Q: The target is an immunity protein 35 domain-containing protein from Pseudonocardiaceae.

Target sequence: MELADARTIAQGMLAEIDSPDEPLTLVPAEQVVDIGWAWVFAYTTVRWSTGAADAAPPPGGGPIVVVKDLGRAWMMLGSRDYDEQLAEFAARYGYS

Starting nanobody, numbered sequentially: EVQLVESGGGLVQPGGSLRLSCAASGRTFGLYNVGWFRQAPGKGRELVASIDNLGDRTYYPDSVEGRFTISRDNAKRMVYLQMNSLRAEDTAVYYCAAIRLYSRSGTPDYWGQGTQVTVSS

Predicted complex (target, then binder):
């Protein structure tokens, strides 16, 4: 699949946790992390990214993963190491 | 996993400059904010600069603002700390640390081993 299609999937997932008071936005395309078998989309708000004293961290916990060949997507847990979560998925489904 | 290796420390005279480098490994480095911390003898680690995962936003405490500049190059997986107008009180071990995005505590997930900076006549 194309990166633009994967970005559309990631945007749909982000919308499920979005807040009307301070909407979430995906990072620009040039900042998307490519791990070979997937793209990983970070997201933010202006207030959080600037370190505003009263800004809350974005909801949902962690970055969004979109697998390149199947378009399967999920949001990682922010409470666990991201490399560990990606390695677990890769081992389970035969990616490298 | 992200691994971090600092370099560029050394001995410098007061008023001098030094540039620290932090080489990161791992395909996921772009998912982390980075902080430079320092630890003087008998003290805890203190944050002296931080930069977000995009390289867009920085923070400096008052003690170093205007003298230190953090930057990052995600393509090369490098983070830099330019230190100008160095003072004796800047003498410390300097650590590069990676903090996963959306961390509530801000506690770093990965630390380098540190590089010594000594400011002395």
């Amino acid at each position: 699949m194309e990166l633009a299609d994967a970005r559309t999937i990631a945007q749909g997932m982000l919308a499920e946790i979005d807040s009307p008071d301070e909407p979430l936005t995906l990072v620009p395309a040039e900042q998307v992390v490519d791990i070979g078998w997937a793209w990983v989309f970070a997201y933010t708000t202006v207030r959080w990214s600037t370190g505003a004293a009263d800004a809350a961290p974005p909801p949902g916990g962690g970055p969004i993963v979109v697998v390149k060949d199947l378009g399967r997507a999920w949001m990682m847990l922010g409470s666990r190491d991201y490399d560990e979560q990606l390695a677990e998925f890769a081992a389970r489904y035969g990616y490298s | 996993e992200v691994q971090l290796v600092e370099s560029g420390g050394g001995l410098v005279q007061p008023g001098g400059s030094l540039r620290l480098s932090c080489a990161a490994s791992g395909r996921t480095f772009g998912l982390y904010n980075v902080g430079w911390f320092r630890q003087a003898p008998g003290k805890g680690r203190e944050l002296v600069a931080s930069i977000d995962n995009l390289g867009d936003r920085t923070y400096y405490p008052d003690s170093v603002e205007g003298r230190f500049t953090i930057s990052r190059d995600n393509a090369k997986r490098m983070v830099y700390l330019q230190m100008n107008s160095l003072r004796a009180e800047d003498t410390a071990v300097y650590y590069c640390a990676a903090i996963r995005l959306y961390s509530r505590s801000g506690t770093p997930d990965y630390w380098g081993q540190g590089t010594q900076v000594t400011v002395s006549s």

A: All structures and binding outcomes here are computed, not measured.

Q: Would the D52N candidate bind better or worse than the reference, meaning the best design so far?

A: Better, by prediction, so it becomes the reference. In the binder's CDR2, Asp52 has no lasting contact, while Asn52 grazes the target's Trp48. So light a touch explains little; removing a negative charge near an acidic target may help.

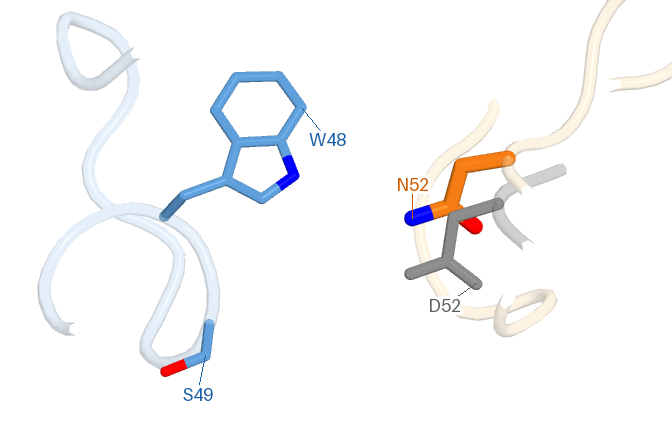
D52N near Trp48 and Ser49, with the old side chain gray, the new one orange and target residues blue. Here and below, any dashes link polar atoms that lie close in one sampled model; only those that persist from model to model count as bonds in the text.

Q: After G30D+L31R+L54S+Y110F, does the binder attach better?

A: No, it is predicted to attach far less well, with no reliable placement. In the reference, CDR1's Gly30 skims the target's Val33, and Leu31 nestles among Val33, Val40, Pro63 and Tyr82. CDR2's Leu54 meets target Val27 and Gln31, while CDR3's Tyr110 hydrogen-bonds to Asp81 and Asp83. A charge in Leu31's greasy site is one plausible culprit.

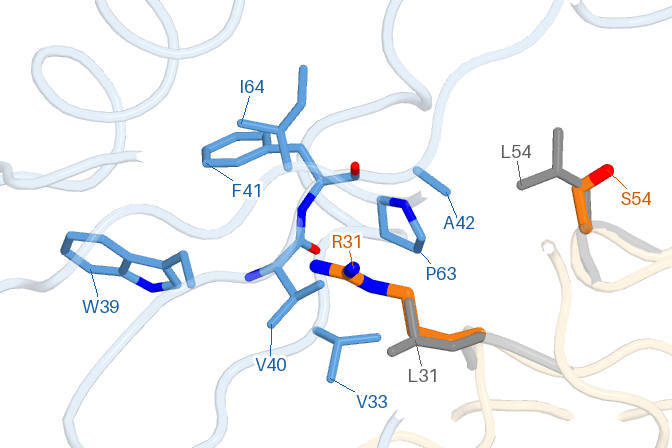
L31R+L54S overlaid on the reference pose, with target Val33, Val40 and Pro63.

Q: What's the likely effect of D56N+I99T+R100K+S103T?

A: Likely a large gain, making this the new reference. Binder positions 56 and 99 make no lasting contact before or after. In CDR3, Lys100 keeps Arg100's contacts with the target's Gly78 backbone and Tyr82 but drops Ser79 and Arg80. Thr103 brushes Pro59, where Ser103 brushed Gly78.

Elsewhere, the binder's Glu1 gains a backbone hydrogen bond to Asp81, Tyr32 meets Tyr82, and Arg57 bonds to Trp48's backbone, though Tyr110 releases Asp83. The interface may settle better overall, but no single change can be credited.

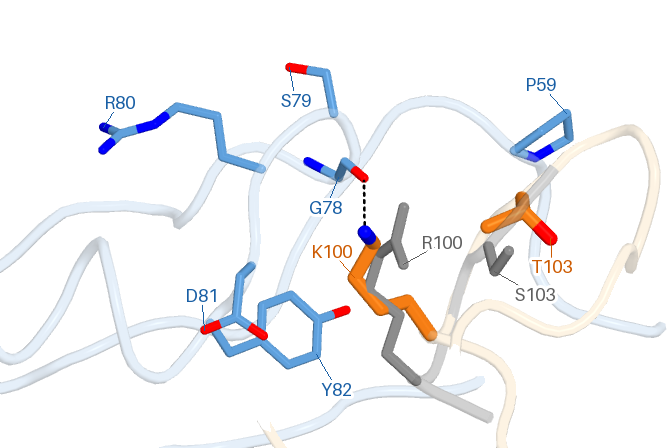
R100K+S103T with target Pro59, Gly78 and Tyr82.

Q: Does R27P+L54F+R57Q+Y102W bind more tightly than the reference?

A: No; predicted binding is much weaker. CDR1's Pro27 trades arginine's grip on target Ile35 for contact with Asp83. Phe54 adds Thr44, but CDR2's Gln57 gives up backbone bonds to Trp48, Gly51 and Ala52, bonding to Trp48's side chain instead. CDR3's Trp102 still touches target Tyr43 but loses tyrosine's bond to its backbone, perhaps because the larger ring fits poorly.

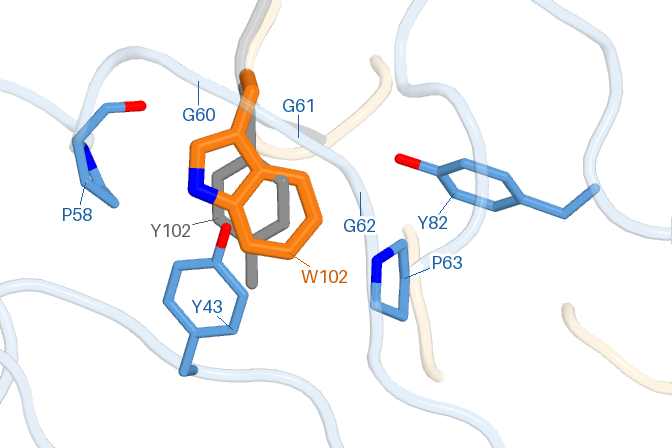
Y102W with target Tyr43 and Pro58.

Q: Which binds more tightly, Y102L or the reference?

A: The reference, by a wide predicted margin. The binder's Tyr102 lies against the target's Tyr43, Pro57 and Gly61 through Pro63, hydrogen-bonding to the Tyr43 and Gly60 backbones. Leucine retains most of the packing but loses Pro57 and those bonds, suggesting that greasy bulk is not enough.

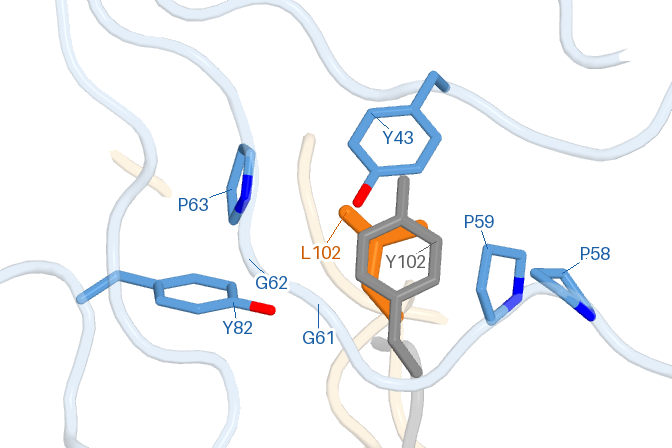
Y102L with target Tyr43, Gly61, Gly62 and Pro63.

Q: Does T28G+Y32R+L54E+Y102Q improve binding?

A: No, predicted binding is far worse, and the pose is uncertain. The candidate removes CDR1's Thr28, which bonds to target Asp83, along with Tyr32's ring against Tyr82 and the Tyr102 side chain. It also puts a charge where Leu54 meets Val27. Any of these could contribute.

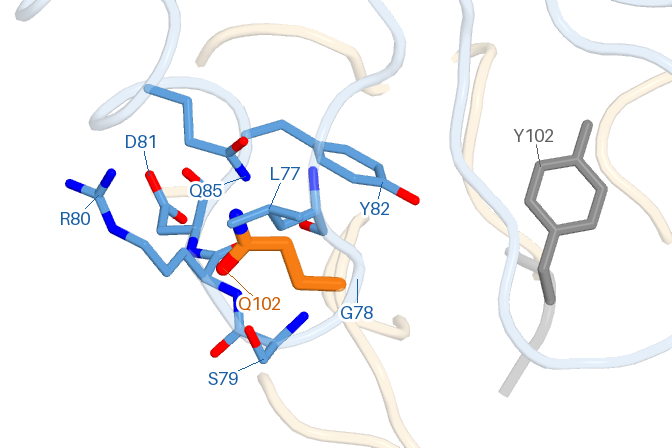
Y102Q overlaid on the reference pose, with target residues Leu77 through Tyr82.

Q: Would Y32G+L54I+Y102H+Y110L bind better or worse?

A: Far worse, in a prediction that yields no trustworthy pose. Glycine has no side chain to offer the target's Tyr82, isoleucine reshapes the contact with Val27, histidine is shorter than Tyr102, and leucine cannot make Tyr110's bond to Asp81. Their effects cannot be separated.

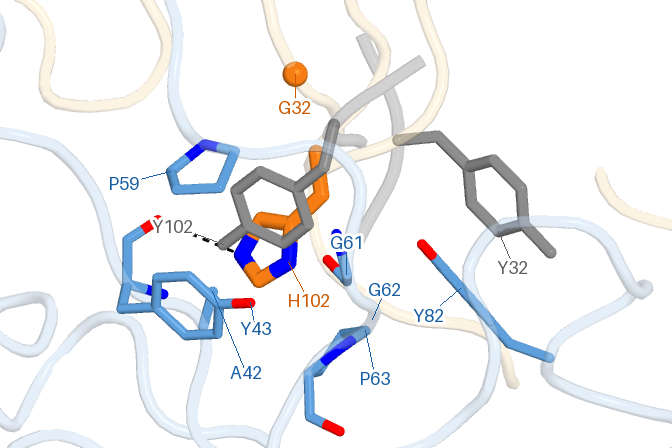
Y102H+Y32G with target Tyr43, Pro63 and Tyr82.

Q: After G55A+R57K+K100R+Y102L, does the binder attach better?

A: No, it is expected to attach far less well, with no dependable placement. CDR2's Gly55 had no lasting contact, and the swaps at binder positions 57 and 100 preserve charge. Y102L is very costly alone, so it may suffice to explain this.

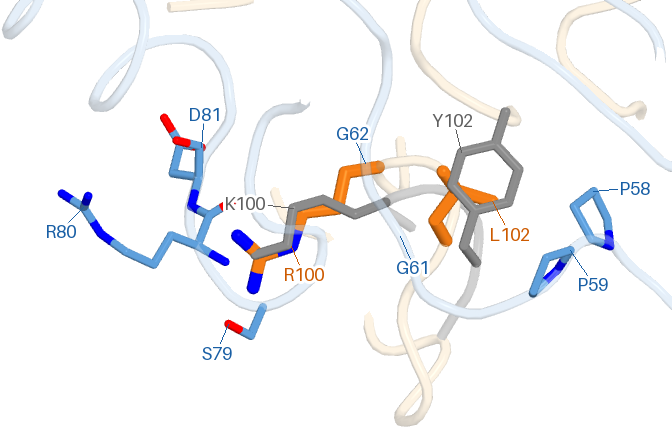
Y102L+K100R with target Gly61, Gly62, Ser79 and Arg80.

Q: What's the likely effect of N52Q?

A: Likely a large loss. The longer Gln52 rests more fully against the target's Trp48, yet hydrogen bonds vanish elsewhere: binder Glu1 to Asp81, Lys100 to Gly78, and Tyr102 to Gly60. The extra length may nudge the whole binder out of position.

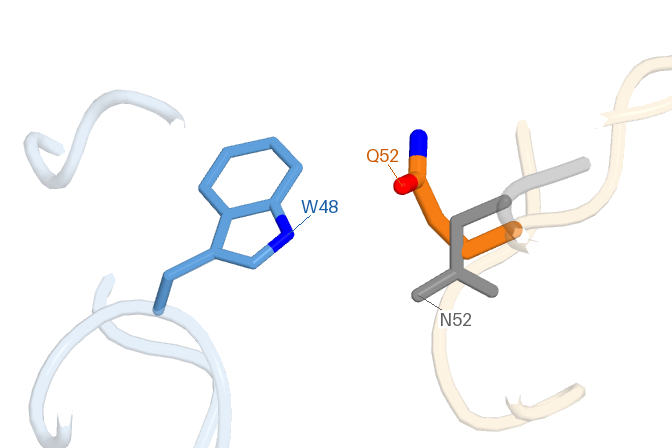
N52Q beside target Trp48.

Q: Does R27Q+T28R+G30N+L54T bind more tightly?

A: No; computed binding is much weaker, and the pose is unresolved. The binder's Arg27 bonded to the target's Ile35 backbone, Thr28 to Asp83, and Gly30 sat near Val33. Reworking these while shrinking Leu54 may spoil the fit, even though arginine would seem a natural partner for Asp83.

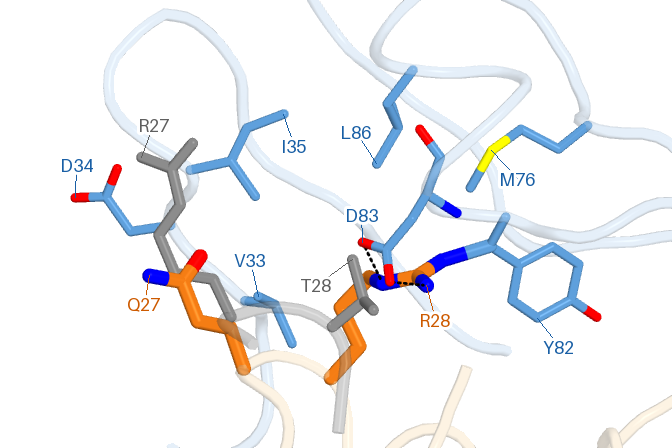
T28R+R27Q with target Ile35 and Asp83.

Q: Which binds more tightly, N53L+R57N+K100T+L101P or the reference?

A: The reference is predicted to. In CDR2, Leu53 rests on target Ala42, which asparagine only grazed, and Asn57 keeps Trp48 and Ala52 but loses Gly51. In CDR3, Thr100 bonds to Tyr82 instead of Gly78. Pro101 touches Pro57 but loses Leu101's backbone bond to Tyr82, plausibly because proline has no amide hydrogen to donate.

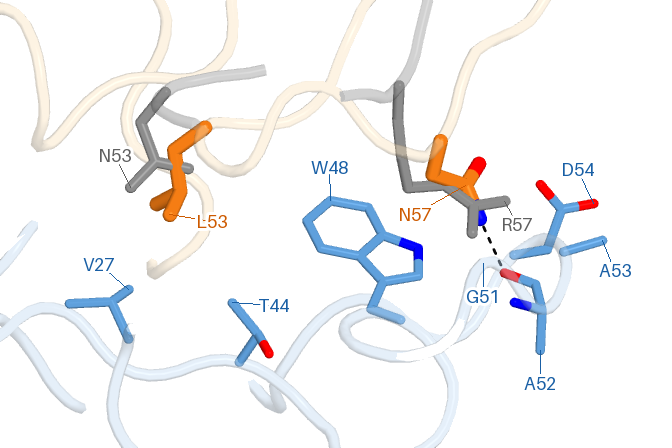
R57N+N53L with target Val27, Trp48 and Ala52.

Q: Does R27M+T28K+Y32I+R57L improve binding?

A: No, modelled binding falls sharply, leaving no credible pose. Methionine and leucine side chains cannot replace the arginines' hydrogen bonds to the target's backbone at Ile35 and around Trp48. The binder also gives up Thr28 at Asp83 and Tyr32 at Tyr82, so the blame is unclear.

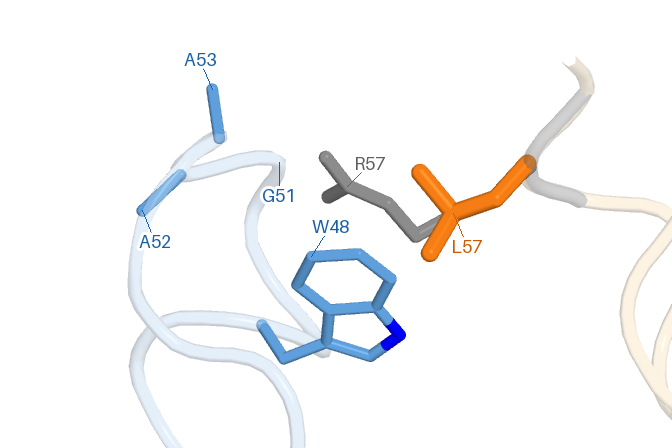
R57L overlaid on the reference pose, with target Trp48, Gly51 and Ala52.

Q: Would N53D+L54M+R57T+Y102N bind better or worse?

A: Far worse, by prediction. Asp53 stays at the fringe, Met54 only skims the target's Pro28 and Gln31, and Thr57 just reaches Trp48. Asn102 loses Tyr43 and merely brushes Pro58, Gly60 and Gly61. Trading close contacts for glancing ones probably accounts for the drop.

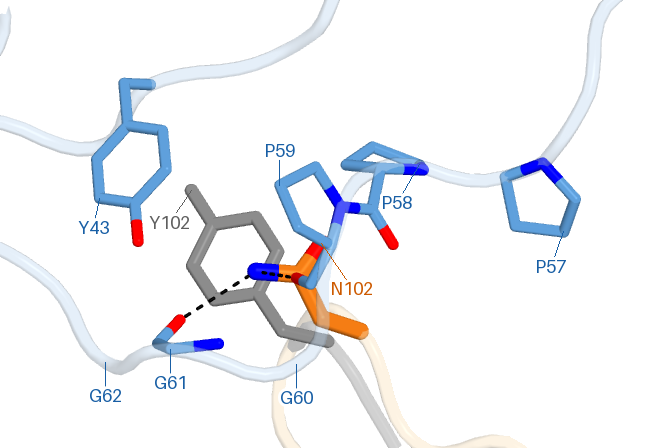
Y102N with target Tyr43, Pro58, Gly60 and Gly61.

Q: After Y102F, does the binder attach better?

A: No, it is predicted to attach far less well. Phe102 still lies against the target's Tyr43 and Gly61 through Pro63, but loses Pro57 and the bonds to Tyr43 and Gly60. Only a hydroxyl has been removed, which suggests that this group anchors the ring by bonding to Tyr43's backbone.

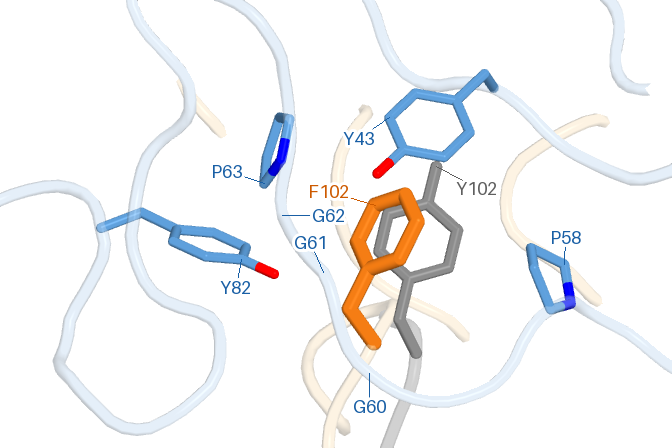
Y102F with target Tyr43, Gly60 and Pro63.

Q: What's the likely effect of Y32L+R57K+K100R+T103S?

A: Likely a large loss. Leu32 leaves the target's Tyr82, Lys57 retains only the Gly51 bond, and Ser103 shifts from Pro59 to Gly78. Arg100 reaches more of the Gly78 to Tyr82 stretch, apparently without compensating. The binder's Tyr102 also loses Pro57 and Gly60, and Glu1 ends up near the like-charged Asp81 and Glu84.

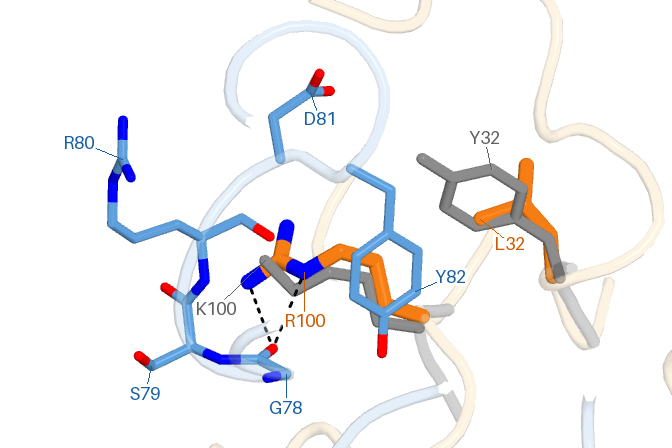
K100R+Y32L with target residues Gly78 through Tyr82.

Q: Does R104M bind more tightly?

A: No; expected binding is much weaker. At this CDR3 position both side chains lean on the target's Pro59, so that contact doesn't explain it. The binder's Lys100 loses Gly78 and Tyr102 loses Pro57, hinting that arginine supports the loop's shape. Its charge may also suit the acidic target.

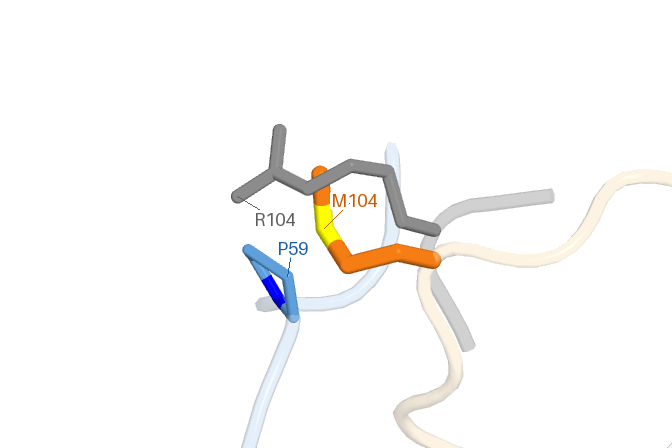
R104M beside target Pro59.

Q: Which binds more tightly, N52D+N56D+K100R+Y102G or the reference?

A: The reference, by far, in a prediction that cannot place the candidate reliably. It restores CDR2's negative charges and Arg100, and strips away the Tyr102 side chain that meets target Tyr43. The separate results at binder positions 52 and 102 make both likely contributors.

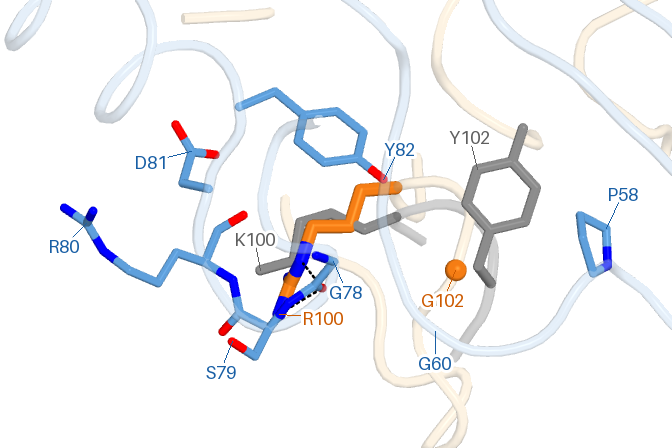
Y102G+K100R with target Pro58, Gly60, Gly78 and Tyr82.

Q: Does R57N improve binding?

A: No, predicted binding stays about the same, and the reference stands. Asn57 keeps bonds to the target's Trp48 and Ala52 backbones, trading the Gly51 bond for one to Trp48's side chain. The binder's Asn52 moves against Trp48, and Asn56 bonds to Ser49's backbone. Hydrogen bonding seems to matter more than charge here.

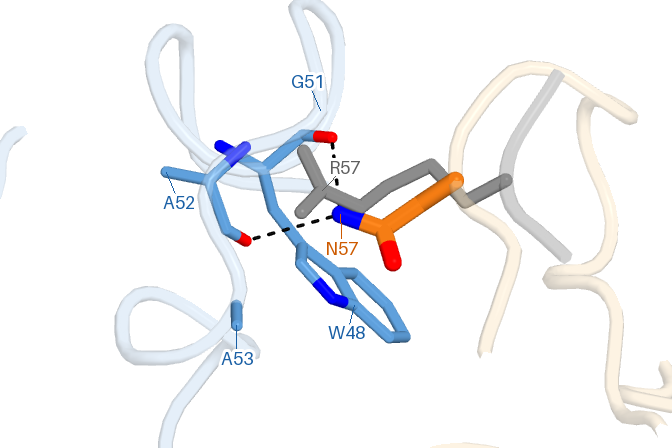
R57N with target Trp48, Gly51 and Ala52.

Q: Which design is best overall?

A: The one carrying D52N+D56N+I99T+R100K+S103T, predicted to bind far better than the start, with a confidently modelled interface.

Its sequence: EVQLVESGGGLVQPGGSLRLSCAASGRTFGLYNVGWFRQAPGKGRELVASINNLGNRTYYPDSVEGRFTISRDNAKRMVYLQMNSLRAEDTAVYYCAATKLYTRSGTPDYWGQGTQVTVSS

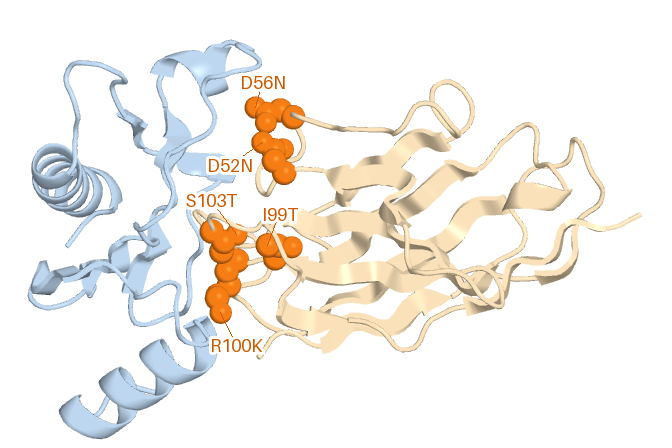
The final complex, with the target pale blue, the binder pale orange and side chains that differ from the start as orange spheres.

Q: What does this target want from a binder?

A: The predictions most clearly favor tyrosine at binder position 102, its ring against the target's Gly61 through Pro63 and its hydroxyl apparently bonded to Tyr43's backbone. They prefer Arg104 to methionine beside Pro59, and a short, neutral Asn52 near Trp48. Position 57 accepts arginine or asparagine, both able to bond to the backbone around Trp48.

Other binder contacts are supported only by grouped changes. Hydrophobic Leu31 and Leu54 cover the target's Val33, Val40 and Val27, while Tyr32, Lys100 and the Leu101 backbone gather around Tyr82. Arg27, Thr28 and Tyr110 hydrogen-bond to Ile35, Asp83 and Asp81, respectively.

The predictions argue against replacing Tyr102, even with phenylalanine, and against lengthening or acidifying position 52. More tentatively, they disfavor charges at the leucine contacts, proline at 101, and changing several contact residues at once.